User: The target is Evasin-1, from Rhipicephalus sanguineus.

Target sequence: EDDEDYGDLGGCPFLVAENKTGYPTIVACKQDCNGTTETAPNGTRCFSIGDEGLRRMTANLPYDCPLGQCSNGDCIPKETYEVCYRRNWRDKKN

Starting minibinder sequence: GKLIEFKSIEDVKKFIKEVYEKEIEAAKKGKEEYSEDAIENLVKARKFMKENLSKEELKEIKEFAKKLIELAEKKGEQPPLNIENLVFFLENQ

The two are predicted to dock like this:
């Protein structure tokens, strides 16, 4: 019972982690969508923490996340790091 | 938080244990007000390790961090992602 339940309701979005100001970066370069695998374009920036890594983050706690670029559905690390956050959809105001 | 001056492998292991404990506590409380000092210390630790430690010393730190991850798993707790990201860094050295 996590925030990603909202991401699954209407489609197959790439899951993202955000920087401090809310800029999104995907955490995996593949997603399965209704029996079809979608891949992010080669060169797309990504965090190599995966969907599993995102699920395990505490909302609004900063993490030192490895950056990479997508290549053929894999997030290839570039040996750089950026702060990333999981935003908790339940914290959004009604 | 406070900025750390890393001088030895022991300083790195102490810091890793502090990160471990802090993230486990934050996960239990659901949220913790966090300072940018903790991230700055992670950046400083990676730089220190890359610039000052041998491959054998890096392997020792990696094994220490992996044991903490295993400890979290045995306790049924979420392994701290900052520790996992640090292991990832060490695996690429």
């Amino acid at each position: 019972e996590d925030d990603e339940d909202y991401g699954d309701l209407g489609g197959c979005p790439f899951l993202v982690a955000e920087n401090k100001t809310g800029y999104p970066t995907i955490v995996a370069c593949k997603q399965d969508c209704n029996g079809t695998t979608e891949t992010a374009p080669n060169g797309t920036r990504c965090f190599s923490i995966g969907d599993e890594g995102l699920r395990r983050m505490t909302a609004n706690l900063p993490y030192d996340c490895p950056l990479g670029q997508c290549s053929n559905g894999d997030c290839i690390p570039k040996e750089t790091y950026e702060v990333c956050y999981r935003r908790n959809w339940r914290d959004k105001k009604n | 938080g406070k900025l750390i001056e890393f001088k030895s492998i022991e300083d790195v292991k102490k810091f890793i244990k502090e990160v471990y404990e802090k993230e486990i506590e934050a996960a239990k409380k659901g949220k913790e007000e966090y300072s940018e000092d903790a991230i700055e210390n992670l950046v400083k630790a990676r730089k220190f390790m890359k610039e000052n430690l041998s491959k054998e010393e890096l392997k020792e730190i990696k094994e220490f961090a992996k044991k903490l991850i295993e400890l979290a798993e045995k306790k049924g707790e979420q392994p701290p992602l900052n520790i996992e990201n640090l292991v990832f860094f060490l695996e690429n050295q």

All structures and binding outcomes here are computed predictions, not experimental measurements.

How does the first step, Glu32Ser/Phe89Trp in the binder, affect binding strength?

Advisor: Predicted binding strength increases slightly, and this variant becomes the reference, the design that subsequent substitutions build on. In a binder loop, Ser32 rests against target Leu61, which Glu32 only grazed. On helix 4, Trp89 keeps the phenylalanine's packing against target Tyr81 and adds a backbone hydrogen bond to it. The backbones of binder Pro79 and Asn85 also gain bonds to target Arg56 and Tyr81, respectively. Either substitution could be responsible.

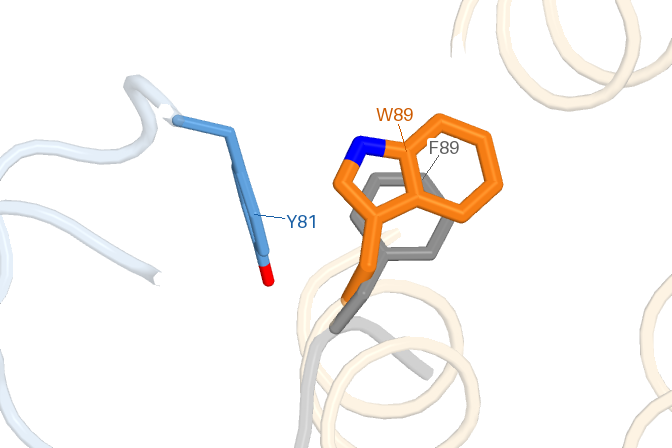
Phe89Trp beside target Tyr81, with the old side chain gray, the new one orange and target residues blue. Here and below, any dashes link polar atoms that lie close in one sampled model; the description keeps to bonds found in a majority of the models.

User: What is the net effect of Gly30Tyr/Ser35Val?

Advisor: A net loss in predicted binding, so the reference stays. The new loop residues, Tyr30 and Val35, lie against target Thr58 and Pro62, respectively, which their predecessors hardly reached. However, binder Tyr34 leaves target Leu61, and binder Glu36 loses its salt bridge to target Lys20. The added bulk may shift the loop at its neighbours' expense.

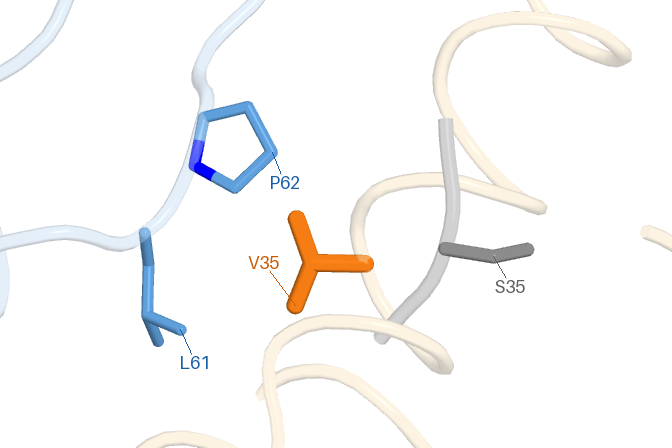
Ser35Val near target Leu61 and Pro62, with the old binder overlaid on the new pose.

User: Can Gly30Leu/Asn85Val out-bind the reference?

Advisor: No, it is predicted to tie, and is not kept. Leu30 finds no stable partner. On helix 4, Asn85 hydrogen-bonded to the backbone of target Asp64, which a valine side chain cannot do. Val85 instead packs against target Pro66 and Tyr81, so nonpolar contact may partly offset the lost bonding.

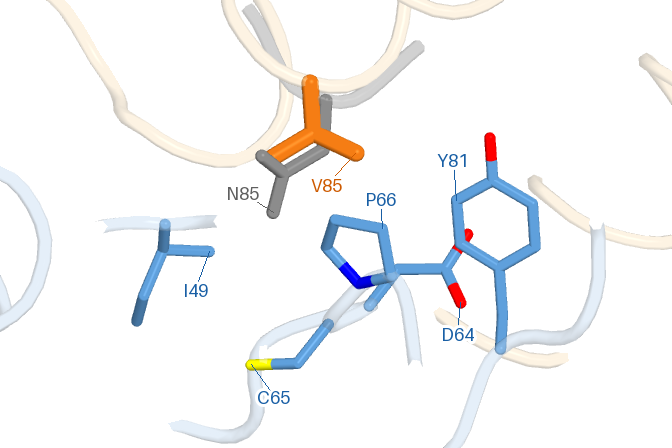
Asn85Val among target Ile49, Asp64, Cys65, Pro66 and Tyr81.

User: What impact does Ala26Thr/Trp89Met have?

Advisor: Modelled binding strength decreases sharply, and both substitutions are dropped. Thr26, on helix 1, meets target Leu61 more fully than alanine did. Met89 still touches target Tyr81 but lacks the backbone hydrogen bond, and binder Ile39 loses target Tyr63. Removing the broad aromatic ring or placing a beta-branched residue in a helix could each be costly.

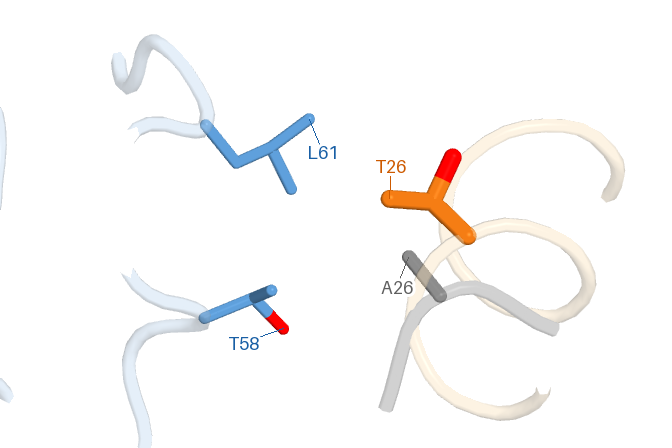
Ala26Thr beside target Thr58 and Leu61.

User: What is the net result of Ala26Gln/Ile39His?

Advisor: A large net loss in predicted binding, leaving the reference unchanged. The variant cannot be placed reliably on the target, so its contacts are unknown. In the reference, Ile39 on helix 2 nestles among target Pro62, Tyr63, Asp64 and Val83, while Ala26 skims target Thr58 and Leu61. Polar histidine may suit the isoleucine's site poorly, or glutamine may lack room.

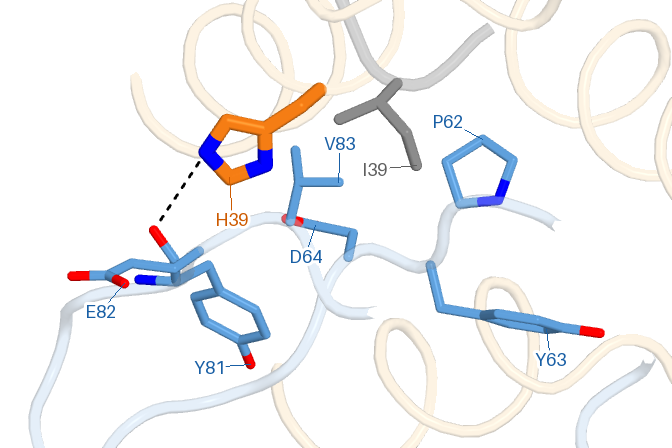
Ile39His with target Pro62, Tyr63, Asp64, Tyr81, Glu82 and Val83.

User: Can Tyr34Val/Asn85Val bind more tightly than the reference?

Advisor: No, it falls slightly short in the prediction and is set aside. In the loop, Val34 retains the tyrosine's contact with target Leu61 and adds Pro62. Val85 again gives up the bond to the backbone of target Asp64, and binder Pro79 loses its bond to target Arg56. The extra packing may not quite repay those losses.

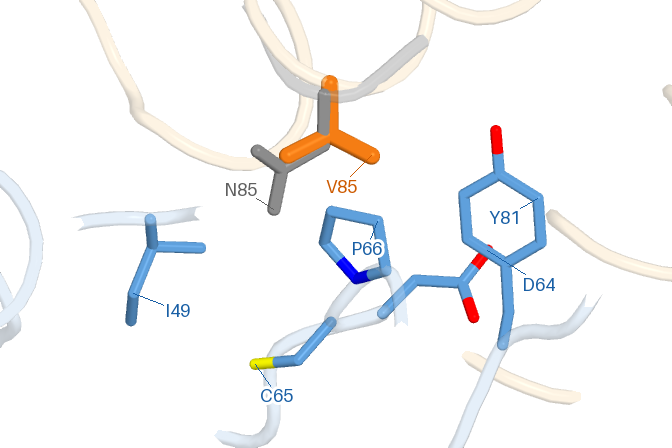
Asn85Val with target Ile49, Asp64, Cys65, Pro66 and Tyr81.

User: How does Leu42Phe/Phe88Leu change binding strength?

Advisor: Predicted binding strength increases, and this becomes the reference. On helix 2, Phe42 packs against target Asp64, which leucine scarcely reached. On helix 4, Leu88 keeps the former ring's contact with target Pro66 but not Pro77. The larger residue at 42 may fill a gap, or the smaller one at 88 may fit more easily; this step cannot separate them.

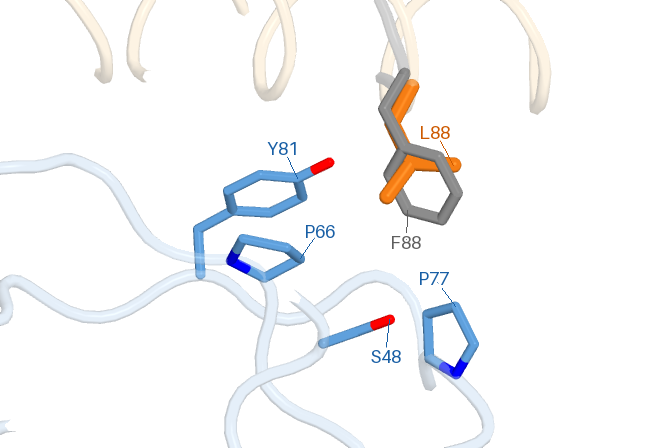
Phe88Leu near target Ser48, Pro66, Pro77 and Tyr81.

User: What is the net effect of altering the reference with Ser35Pro/Glu36Leu?

Advisor: A slight net loss in computed binding, so neither is kept. Pro35 has no lasting target contact, where serine brushed Pro62. Glu36, on helix 2, made a salt bridge with target Lys20 and a hydrogen bond with target Tyr85, and leucine can make neither. Binder Asn82 also loses its bond to the backbone of target Pro62. The missing polar contacts or proline's rigidity could account for the dip.

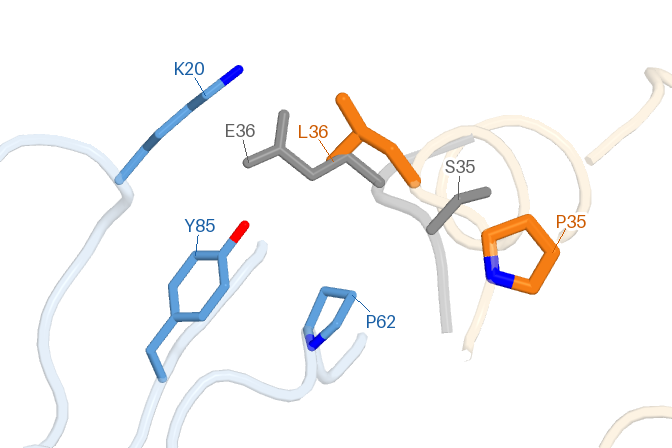
Ser35Pro/Glu36Leu with target Lys20, Pro62 and Tyr85.

User: Can the Tyr34Ile/Trp89Ile variant out-bind the reference?

Advisor: No, it is predicted to fall short, and the reference stands. Tyr34 lay against target Leu61 and Pro62, whereas Ile34 moves to target Asn60. Ile89 touches target Tyr81 without the backbone hydrogen bond, and binder Glu36 loses its salt bridge. A flat ring may serve better than a branched chain at either position.

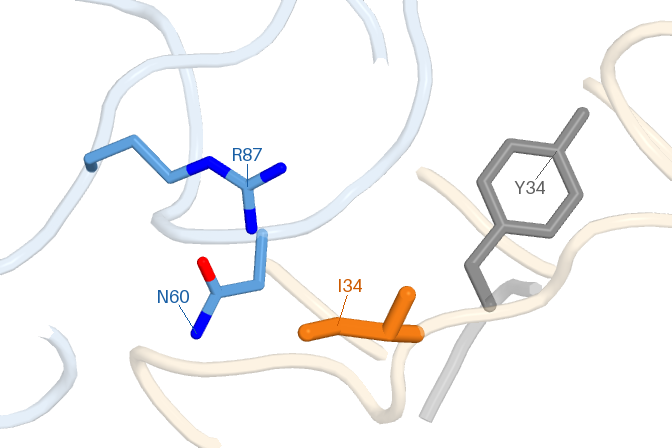
Tyr34Ile near target Asn60 and Arg87, with the old binder overlaid on the new pose.

User: What does Glu36Asp/Asn85Val do to binding strength?

Advisor: Predicted strength decreases greatly, and the pair is discarded. Asp36, though shorter, preserves the glutamate's links to target Lys20 and Tyr85. Val85 forfeits the asparagine's hydrogen bonds, binder Leu88 leaves target Pro66, and binder Trp89 loses its bond to target Tyr81. Similar helix 4 losses accompanied a tie earlier, so the contacts do not explain the size of this drop.

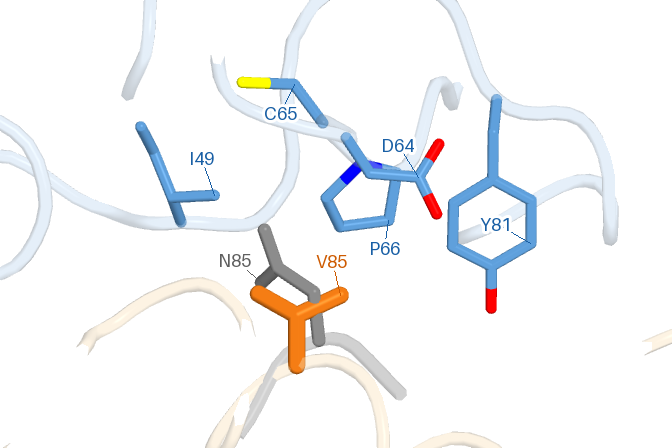
Asn85Val alongside target Ile49, Asp64, Cys65, Pro66 and Tyr81.

User: What is the net effect of Ser35Phe alone?

Advisor: Essentially no net effect is predicted, and it is not carried forward. Phe35 covers target Leu61 and Pro62, where serine only brushed the proline. Meanwhile binder Ser32 and Tyr34 both lose Leu61, suggesting that the ring merely replaces packing the loop already supplied.

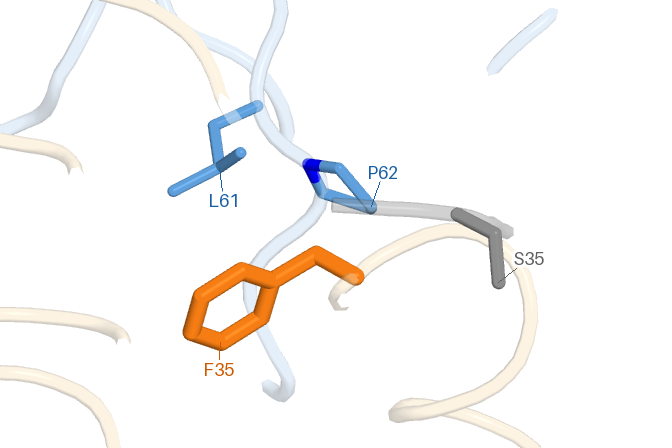
Ser35Phe beside target Leu61 and Pro62.

User: Can Ala27Asn out-bind the reference?

Advisor: No, modelled binding is about level, so alanine stays. Asn27, on helix 1, hydrogen-bonds to target Thr58, which alanine hardly met, while binder Leu81 loses target Ile49. A new hydrogen bond may gain little when both partners must give up bonds to water.

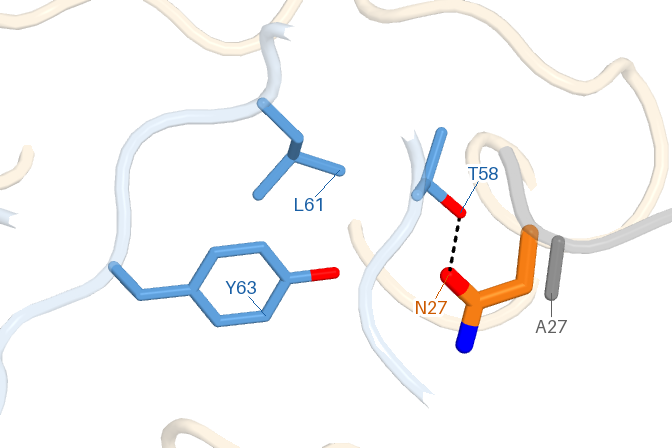
Ala27Asn near target Thr58, Leu61 and Tyr63.

User: What is the impact of Ile39Met/Gln78Lys?

Advisor: Predicted binding strength is about unchanged, and the reference is retained. Met39 touches the same target residues as isoleucine, consistent with a site that accepts another hydrophobic chain. Lys78, in a loop, keeps the glutamine's contact with target Arg56 but brings a positive charge near target Arg55. Any repulsion does not show in the combined outcome.

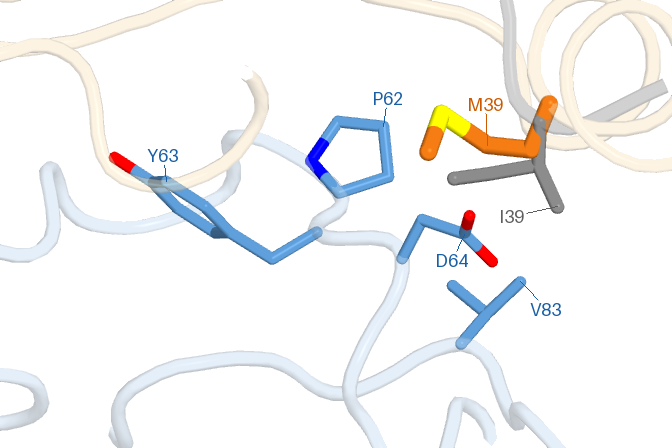
Ile39Met among target Pro62, Tyr63, Asp64 and Val83.

User: What net change comes with Asn82Gln/Trp89Phe?

Advisor: A net loss in expected binding, so neither is adopted. On helix 4, Gln82 reproduces the asparagine's bonds to the backbone of target Pro62 and Asp64. Phe89 still meets target Tyr81, but the backbone bonds to it from binder positions 85 and 89 vanish, reversing gains from the first step. Tryptophan may help seat this helix, although the longer glutamine could also matter.

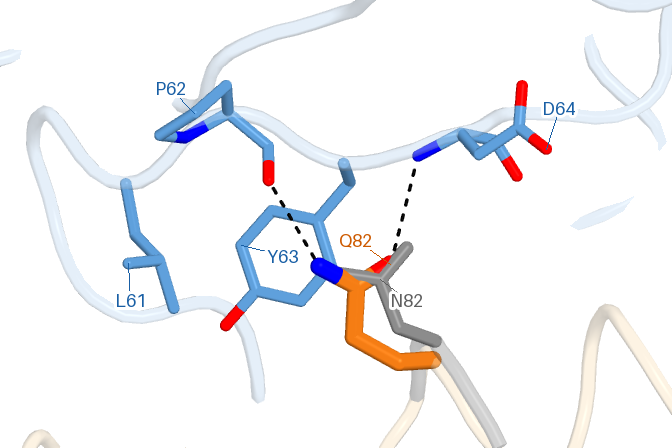
Asn82Gln beside target Leu61, Pro62, Tyr63 and Asp64.

User: Can Ile39Met/Leu88Tyr bind more strongly than the reference?

Advisor: No, its predicted binding falls short, and it is dropped. Met39 again preserves the isoleucine's contacts. Tyr88 reaches target Ser48 and Pro77 as well as the leucine's partner, Pro66. Since Met39 appeared in a tie, the bulky, more polar tyrosine is a plausible cause, but it is not tested alone.

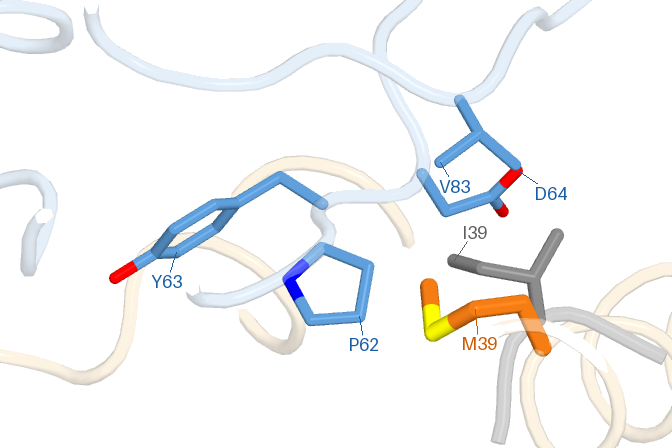
Ile39Met with target Pro62, Tyr63, Asp64 and Val83.

User: How does Ala38Leu affect binding strength?

Advisor: Computed binding strength increases, making this the reference. Ala38, on helix 2, had no persistent target contact, whereas leucine reaches target Pro62. Binder Glu23 also gains contact with target Tyr63, and nothing is lost. The likely benefit is covering the nonpolar proline ring without displacing neighbouring binder residues.

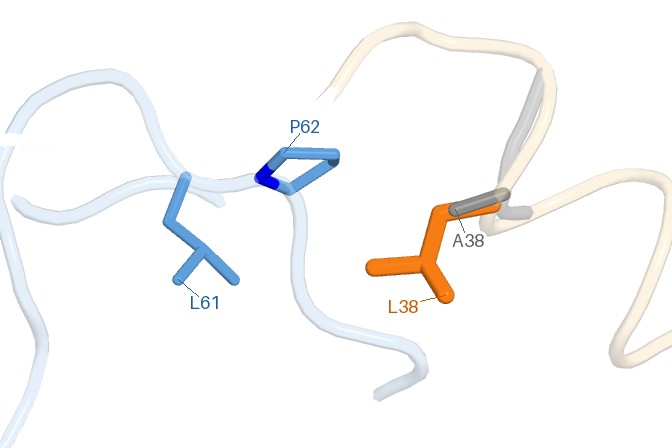
Ala38Leu beside target Leu61 and Pro62.

User: What is the net effect of Glu23Leu?

Advisor: A large net loss in predicted binding, so glutamate stays. On helix 1, Glu23 lay against target Tyr63, while Leu23 contacts target Leu61 instead, and binder Ser32 loses its hold there. Leucine may unsettle this edge of the interface, but these modest contact changes do not fully explain so steep a fall.

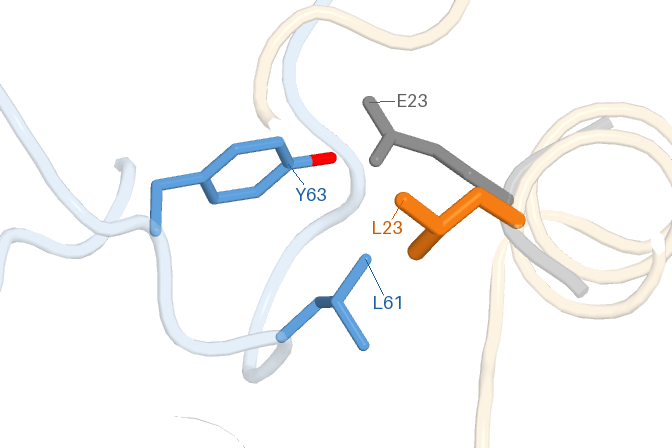
Glu23Leu near target Leu61 and Tyr63.

User: Can Phe15Leu/Leu71Lys out-bind the reference?

Advisor: No, the prediction is a tie, and the pair is not kept. Neither position 15 on helix 1 nor position 71 on helix 3 steadily touches the target, before or after. Contacts shift elsewhere, presumably indirectly: binder Tyr34 gains a bond to the backbone of target Pro62, while binder Glu36 loses its salt bridge and binder Ile39 loses some packing.

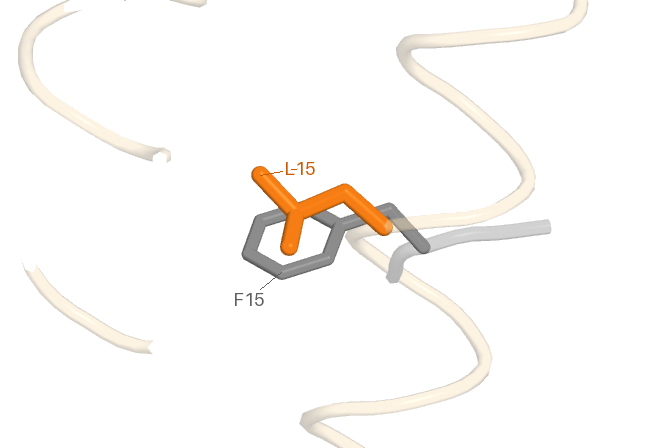
Phe15Leu, with no target residue close enough to be drawn.

User: Which design is best overall, and what does this target want from a binder?

Advisor: The best carries Glu32Ser/Ala38Leu/Leu42Phe/Phe88Leu/Phe89Trp and is predicted to bind far better than the starting design.

Final sequence: GKLIEFKSIEDVKKFIKEVYEKEIEAAKKGKSEYSEDLIENFVKARKFMKENLSKEELKEIKEFAKKLIELAEKKGEQPPLNIENLVLWLENQ

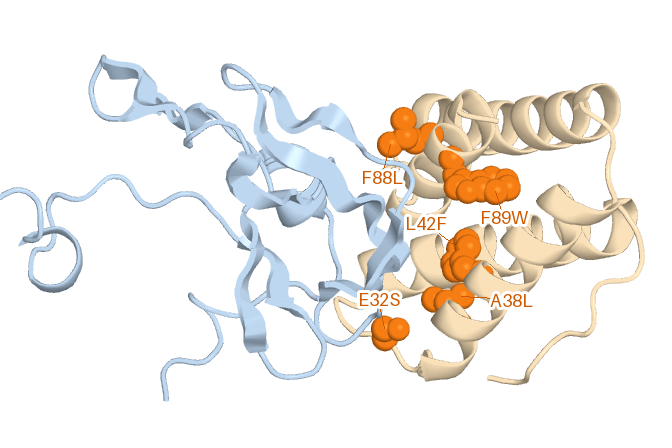
The whole final complex, with the target pale blue, the binder pale orange and side chains that differ from the start as orange spheres.

The predictions favor hydrophobic coverage of the target stretch from Leu61 to Asp64, supplied by binder Tyr34, Leu38, Ile39 and Phe42. Only Leu38 has its benefit shown in isolation, and methionine appears tolerable at 39. Around this patch, they favor glutamate over leucine at binder position 23. The best design also retains salt bridges from binder Glu36 to target Lys20 and from binder Arg46 to target Asp64.

On helix 4, the favored arrangement has Asn82 and Asn85 hydrogen-bonding to the target backbone, a medium-sized leucine at 88 against target Pro66 and Pro77, and tryptophan at 89 against target Tyr81. Every variant that replaces this tryptophan fares worse, though each carries another substitution. Binder Leu81 sits among target Ile49, Gly53, Met57 and Tyr63, and binder Glu84 pairs with target Arg56, but like Arg46 these are never varied.

On the evidence of paired substitutions, the predictions caution against larger residues at binder position 26, histidine at 39, valine at 85 and tyrosine at 88. Extra bulk at loop positions 30 and 35 brings no predicted gain. Overall, they favor new nonpolar packing that leaves the existing contacts in place.